The target is an SDR family oxidoreductase.

Target sequence: MGQGFQHERQSVWLLSRLVAKKMLEQKSGRIINITTVGAEKAELGMAAYGCSKAALKMLTRCMAREWAQYGINVNAVGPGLTRTDFSKPIWSNPEVAKHVAMAIPKGRLAEPEEIVGAVLFLASDAAGFITGQSIYVDGGTLTT

Starting binder sequence: SDEENKALMKYLAAVVIPFLNGKDEDEIDEEDEKLAEKIVEKYSKSEEKFPKITGAVVLQNAKGRVVLISSKSARKRLEELLKEQ

Computed backbone of the complex, before any changes:
């Protein structure tokens, strides 16, 4: 791994500890990391991006293990392809949109509210026993 | 309270949406907030109340940026703690 991967992982870890200081004092909290389906598909050609997201996935597990005793849950949400300004070149072109949607088992891109829902759930007391986990909101993409 | 929970839900939604668009937290605009309100209103119309959002919530991305998202007060509290160091 190049310096970028080590710097990103170390920076997130260090900032996570500073952010969690108040949660550790209160013995309660929720940390939700945003990853991507790319954290699960170890594609060798996806270089620094894929590796950094996979490192954040592992960091999620490490933080959860370390802080569960303090009432702090640490989880990740991994979006699949989502209808955003970043993906507009995909969903604004009918031929590209059709081709890409065929690779998604649910046959469409996610809407942003579908990602927000997972974040809200993990932030709530309904998710109190869920820690160290990744929830992928991907329309089944990772089953393929 | 329910009002406090709804406010926290709105704040979290308002930050997640721009984050998915590659925006930083301080780039949140009125359109992002309106969309967040619409989404949270959808959840608020359930016959059952949405579960309580607990404590402070922090979102982080893998690009080495920390986006501190649970409420404006929690964000400001964290900024104060960082200055004390």
């Amino acid at each position: 791994m190049g310096q970028g991967f080590q710097h990103e992982r170390q920076s997130v870890w260090l900032l996570s500890r500073l952010v969690a200081k108040k949660m550790l004092e209160q013995k309660s909290g929720r940390i939700i990391n945003i990853t991507t389906v790319g954290a699960e598909k170890a594609e060798l050609g996806m270089a620094a991006y894929g590796c950094s997201k996979a490192a954040l996935k592992m960091l999620t597990r490490c933080m959860a293990r370390e802080w569960a005793q303090y009432g702090i849950n640490v989880n990740a949400v991994g979006p699949g392809l989502t209808r955003t300004d970043f993906s507009k070149p995909i969903w604004s072109n009918p031929e590209v949109a059709k081709h890409v949607a065929m690779a998604i088992p649910k046959g469409r891109l996610a809407e942003p509210e579908e990602i927000v829902g997972a974040v809200l759930f993990l932030a709530s007391d309904a998710a109190g026993f869920i820690t160290g986990q990744s929830i992928y909101v991907d329309g089944g993409t990772l089953t393929t | 309270s329910d009002e406090e929970n709804k406010a926290l839900m709105k704040y979290l939604a308002a930050v997640v949406i721009p984050f998915l668009n590659g925006k930083d937290e301080d780039e949140i605009d009125e359109e992002d907030e309106k969309l967040a309100e619409k989404i949270v209103e959808k959840y608020s119309k359930s016959e059952e109340k949405f579960p309580k959002i607990t404590g402070a919530v922090v979102l982080q991305n893998a690009k080495g940026r920390v986006v501190l998202i649970s409420s404006k007060s929690a964000r400001k509290r964290l900024e104060e703690l960082l200055k004390e160091q």

All structures and changes in binding described here are computed predictions, not experimental measurements.

## V58A

The substitution V58A is expected to leave affinity essentially unchanged. In the binder's first strand, Val58 rests against target Val19, Met23 and Ile31. Alanine reaches only Ile31 of these, but keeps the backbone hydrogen bonds to target Arg30 and Ile32, which may be why the smaller side chain is tolerated. The starting design remains the current lead.

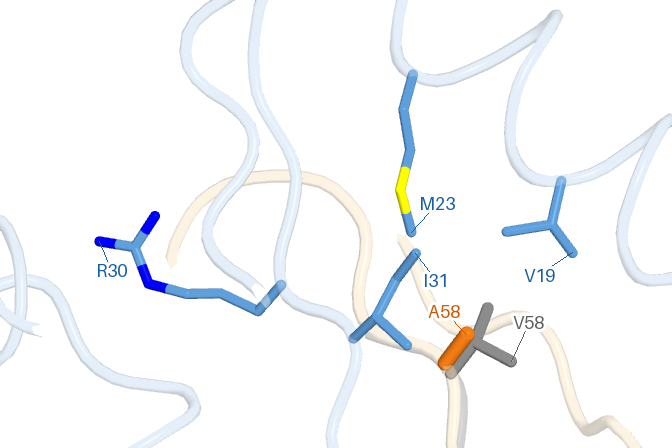
V58A, with the old side chain in gray, the new one in orange, and target Val19, Met23, Arg30 and Ile31 in blue. Only one of the repeated predictions is pictured each time, with dashes for its possible hydrogen bonds; the discussion ignores those that don't recur across predictions.

## I17F/V66T

Reduced affinity is predicted for the double mutant I17F/V66T. In the current lead, Ile17 of the first helix touches target Val116, and Val66 of the second strand touches target Leu15. The mutant cannot be placed reliably on the target, so its contacts offer no explanation, and neither substitution is kept.

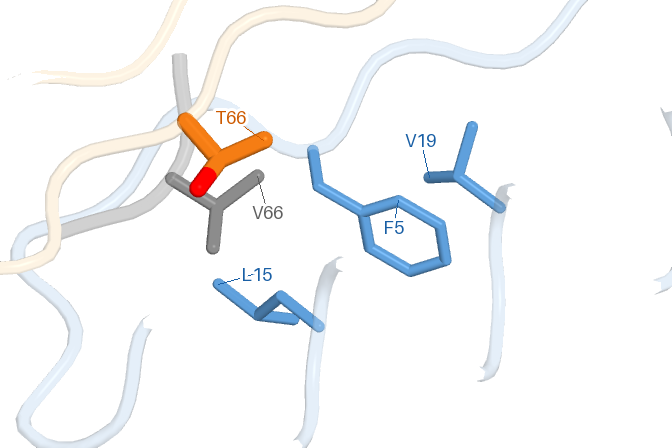
V66T beside target Phe5, Leu15 and Val19.

## L20M

L20M, in the binder's first helix, makes little difference to expected affinity. Leucine contacts target Pro112 and Ile115, whereas the longer methionine keeps Ile115 and exchanges Pro112 for Pro79 and Thr82. One set of packing contacts appears to replace another of similar value, and leucine is retained.

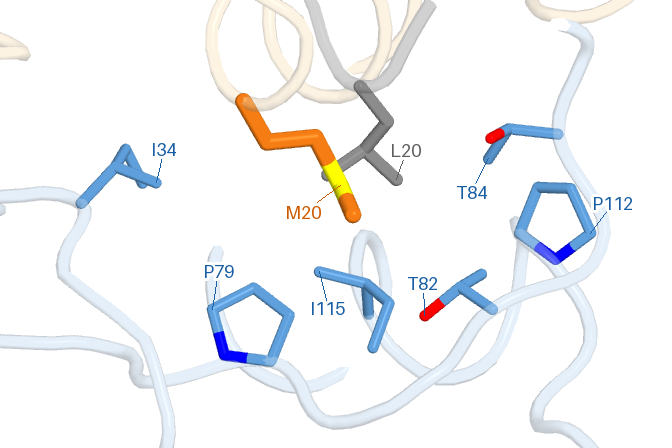
L20M among target Ile34, Pro79, Thr82, Thr84, Pro112 and Ile115.

## L12I

The L12I mutant is expected to enhance affinity and becomes the current lead. Both isomers lie against target Leu120 from the binder's first helix, and elsewhere binder Gln60 gains packing with target Asn33. Isoleucine branches closer to the backbone and may fit this nonpolar surface better, although the unchanged local contact does not establish that.

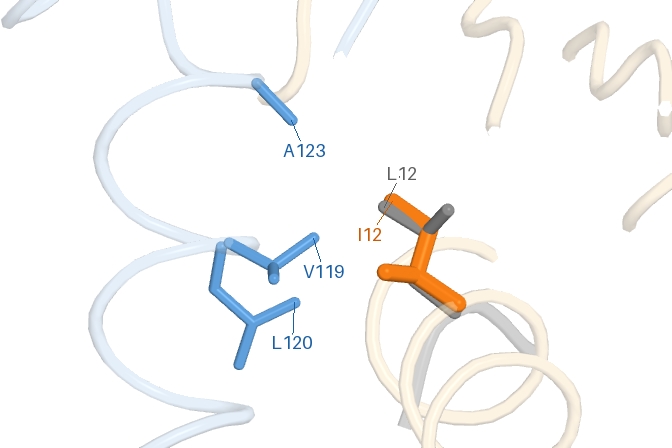
L12I with target Val119, Leu120 and Ala123.

## F19I

Added to L12I, F19I is predicted to enhance affinity again. The phenylalanine, also in the binder's first helix, only grazes target Ile34, while isoleucine settles against it. A compact aliphatic group seems to suit this spot better than a flat ring, and the substitution is carried forward.

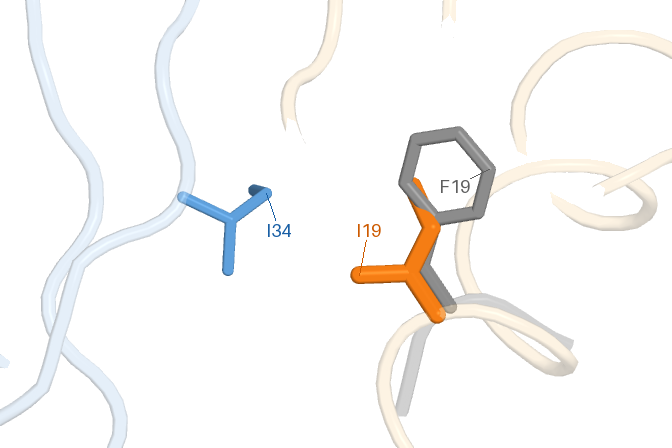
F19I next to target Ile34.

## A56P

An expected gain in affinity brings A56P into the current lead. In the loop before the binder's first strand, alanine touches target Met23 and forms a backbone hydrogen bond with Arg30. Proline preserves both interactions and adds target Gln26, while neighbouring binder Gly55 gains a backbone hydrogen bond to target Ser28. The ring may both supply packing surface and steady the loop as it enters the strand.

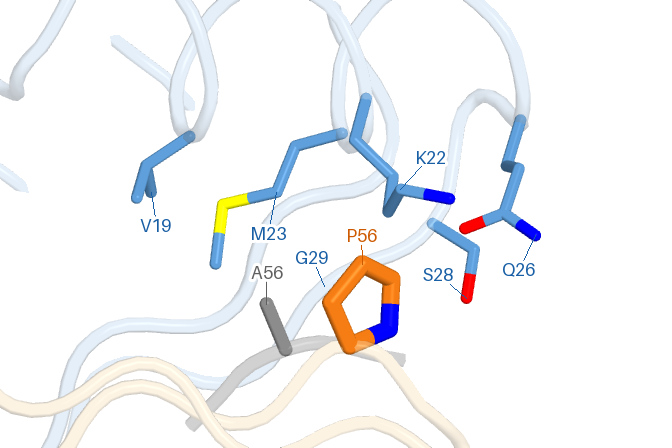
A56P with target Val19, Lys22, Met23, Gln26, Ser28 and Gly29.

## I39L

I39L, in the binder's second helix, is expected to reduce affinity and is not adopted. Either side chain contacts target Glu113 and Val116. With leucine, however, binder Lys42 loses its salt bridge to target Glu113 and binder Tyr43 loses contact with target Gly117. The altered branching may shift the helix, at a cost that a new contact between binder Ile17 and target Val116 does not repay.

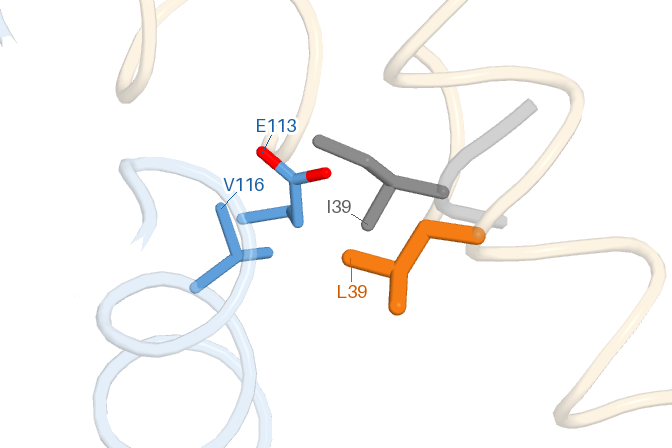
I39L beside target Glu113 and Val116.

## G55S/L59I

No appreciable change in affinity is predicted for G55S/L59I. In the binder's loop, serine replaces glycine's backbone hydrogen bond to target Ser28 with packing against Ser28, Gly29 and Arg30. In the first strand, residue 59 moves from target Ile32 to Ile34. Nearby loop hydrogen bonds also rearrange, with gains and losses that apparently cancel, so the current lead stands.

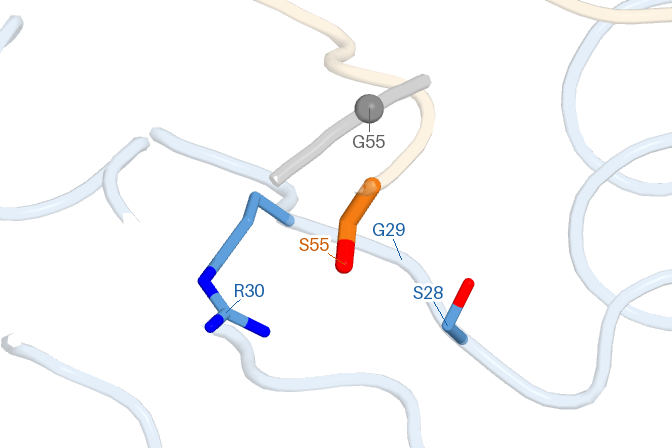
G55S alongside target Ser28, Gly29 and Arg30.

## P56T/V58W/L59Y

The triple mutant P56T/V58W/L59Y is expected to reduce affinity sharply. Binder Thr56 lacks proline's contact with target Gln26, and Tyr59 meets target Ile34 instead of Ile32. Binder Trp58 reaches target Met63 but gives up Met23 and the backbone bond to Arg30, while binder Gln60 loses its hydrogen bonds to target Ile32 and Asn33. The bulky aromatics plausibly pry the paired strands apart, though no single substitution can be blamed. All are discarded.

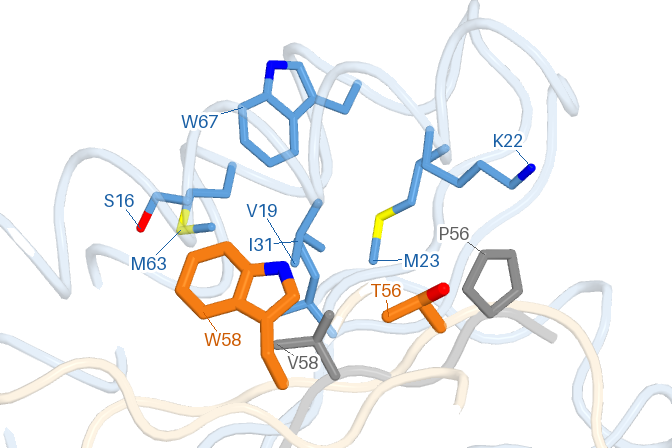
V58W and P56T among target Ser16, Val19, Lys22, Met23, Ile31, Met63 and Trp67.

## Y43K

Predicted affinity falls with Y43K, in the binder's second helix. Tyrosine lies against target Gly117 and Leu120 and hydrogen-bonds to the backbone of Glu113, whereas lysine keeps only Leu120. Elsewhere, binder Gly55 loses its bond to target Ser28, and binder Arg77 approaches the like-charged target Lys22. A charged group may be poorly suited to the largely nonpolar surface around position 43, and the current lead keeps tyrosine.

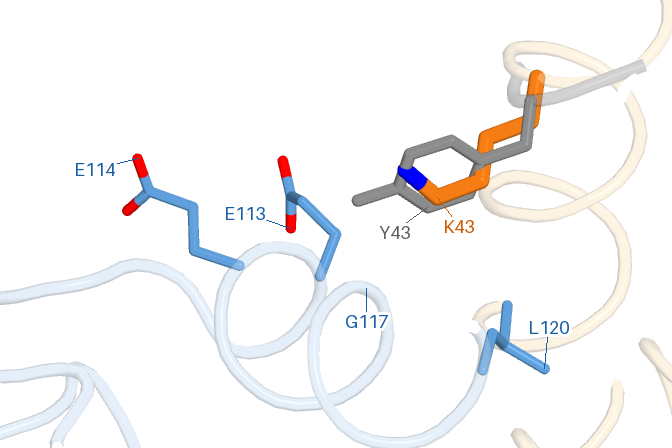
Y43K with target Glu113, Glu114, Gly117 and Leu120.

## V66A

V66A is expected to enhance affinity and is carried forward. In the current lead, Val66 of the second strand no longer makes a consistent contact, yet the smaller alanine rests against target Leu15. Removing bulk may let this strand sit closer to the target helix.

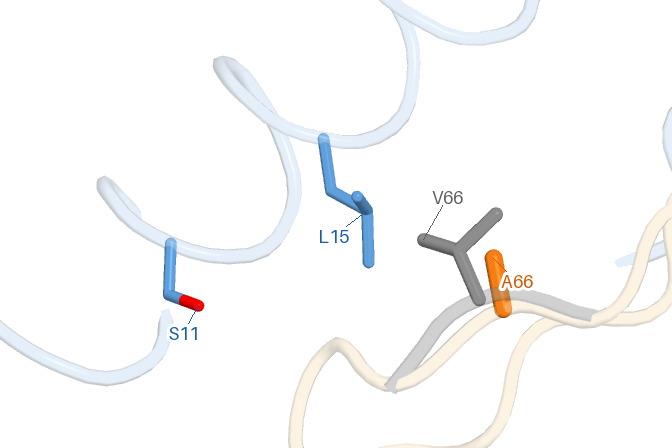
V66A near target Ser11 and Leu15.

## P56N/V58A/R65T

A large reduction in affinity is predicted for P56N/V58A/R65T, which is set aside. Binder Asn56 hydrogen-bonds to target Gln26 where proline packed against it, and Ala58 loses target Val19 and Met23. Binder residue 65, in the second strand, only brushes target Leu15 in either form. Other contacts also lapse, including the bond from binder Gly55 to target Ser28. Because V58A alone is neutral in the starting design, the penalty may arise from the other substitutions or from weakening neighbouring positions together.

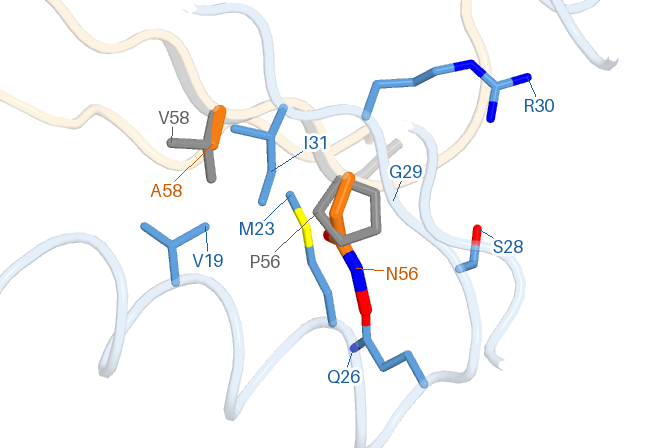
V58A and P56N with target Val19, Met23, Gln26, Ser28, Gly29, Arg30 and Ile31.

## A62S/L82K

Together, A62S/L82K are expected to enhance affinity, and both enter the current lead. In the loop after the binder's first strand, Ala62 touches target Lys53, whereas Ser62 forms a backbone hydrogen bond with target Ile34, apparently extending the strand pairing. Binder residue 82, in the third helix, has no lasting target contact as leucine or lysine. Serine offers the more visible explanation, but neither substitution is tested alone.

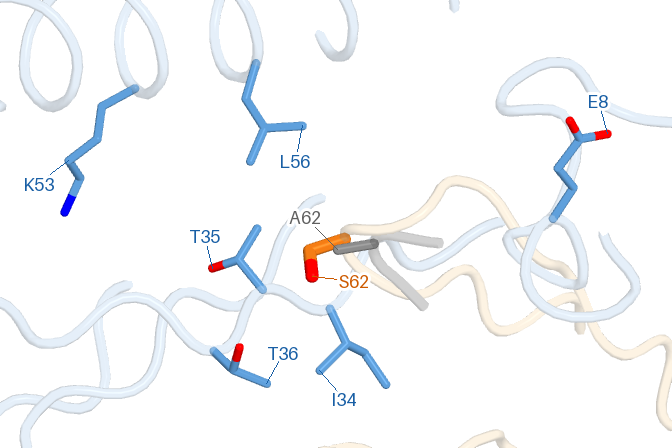
A62S among target Glu8, Ile34, Thr35, Thr36, Lys53 and Leu56.

## P18A/Y43M/L59I

Enhanced affinity is predicted for P18A/Y43M/L59I, making it the current lead. Binder Met43 keeps target Leu120 but loses tyrosine's interactions with Glu113 and Gly117. Binder Ile59 touches only target Ile34, where leucine now touches both Ile32 and Ile34, and binder residue 18 makes no stable contact before or after. These contacts do not explain the gain. Replacing proline may regularize the first helix by restoring a backbone hydrogen-bond donor, but the contributions cannot be separated.

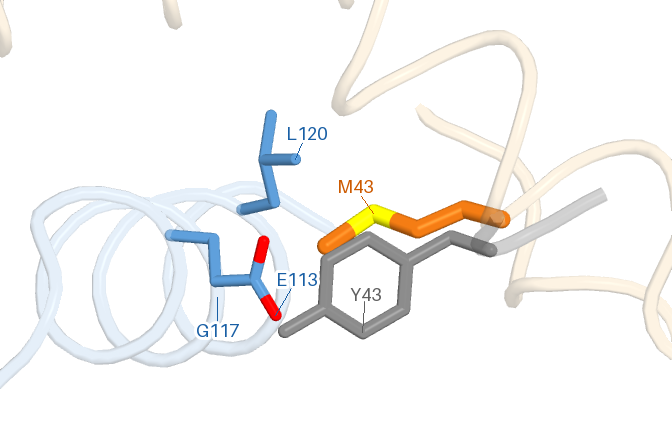
Y43M beside target Glu113, Gly117 and Leu120.

## P56L

With P56L, affinity is expected to stay about the same. Leucine in this binder loop retains target Met23, Gln26 and the backbone bond to Arg30, while trading Gly29 for Lys22. This tolerance suggests that nonpolar packing can serve here without the rigidity of a ring. The current lead keeps proline.

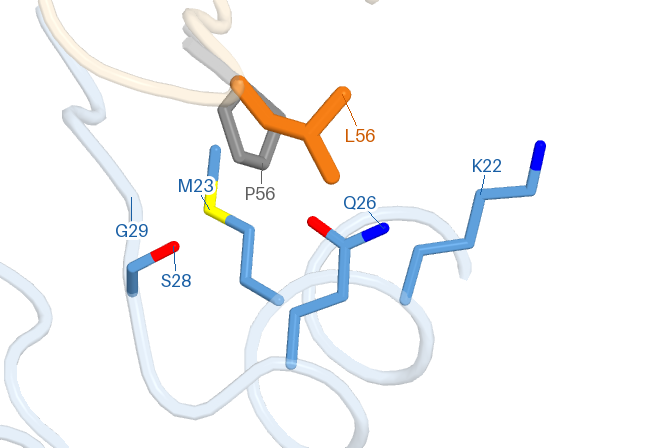
P56L with target Lys22, Met23, Gln26, Ser28 and Gly29.

## I53P/V58A/Q60R

The I53P/V58A/Q60R mutant is expected to reduce affinity and is not retained. In the binder's loop, Pro53 keeps target Leu120 and Ala123 but loses Ser124, and adjacent binder Lys52 loses its backbone bond to target Asp125. Binder Ala58 again gives up target Val19 and Met23, while Arg60 preserves glutamine's interactions and adds target Val12. A distorted loop combined with thinner strand packing could account for the result, although the cause is not isolated.

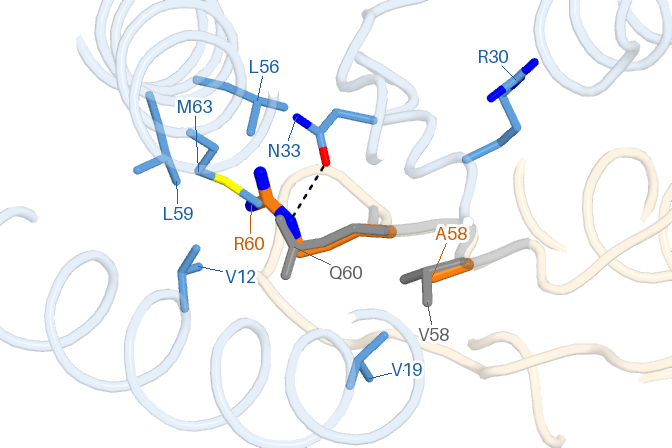
Q60R and V58A among target Val12, Val19, Arg30, Asn33, Leu56, Leu59 and Met63.

## The resulting design

The best design overall carries L12I/P18A/F19I/Y43M/A56P/L59I/A62S/V66A/L82K, a combination expected to enhance affinity greatly over the starting binder.

Final binder sequence: SDEENKALMKYIAAVVIAILNGKDEDEIDEEDEKLAEKIVEKMSKSEEKFPKITGPVVIQNSKGRAVLISSKSARKRLEELKKEQ

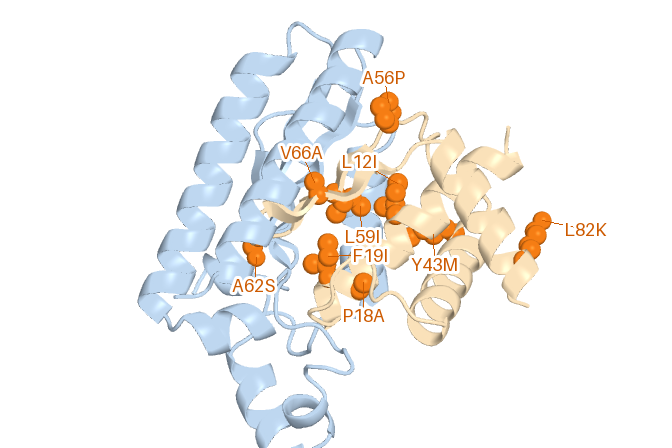
The whole final complex, with the target in pale blue, the binder in pale orange and side chains that differ from the start as orange spheres.

The predictions favor a binder that combines strand pairing with aliphatic packing. Binder residues 56, 58, 60 and 62 form backbone hydrogen bonds along target Arg30, Ile32 and Ile34. Position 56 suits a nonpolar residue such as proline or leucine against target Met23 and Gln26, and the moderately sized Val58 and Ile59 pack without disturbing the pairing. Polar groups fit at the end of the strand, where binder Gln60 and Ser62 hydrogen-bond to target Asn33 and Glu40, respectively. On the binder's second strand, alanine is preferred to valine at position 66.

In the binder's helices, the predictions favor isoleucine at positions 12, 19 and 39, against target Leu120, Ile34 and Val116, respectively. Shape matters alongside hydrophobicity, since leucine fares worse at both 12 and 39. Position 20 accepts leucine or methionine, position 43 suits tyrosine or methionine, and binder Lys42 supplies a salt bridge to target Glu113. The predictions disfavor lysine at binder position 43, along with combinations that crowd the first strand with aromatics or that trim Val58 while also altering the loop before it.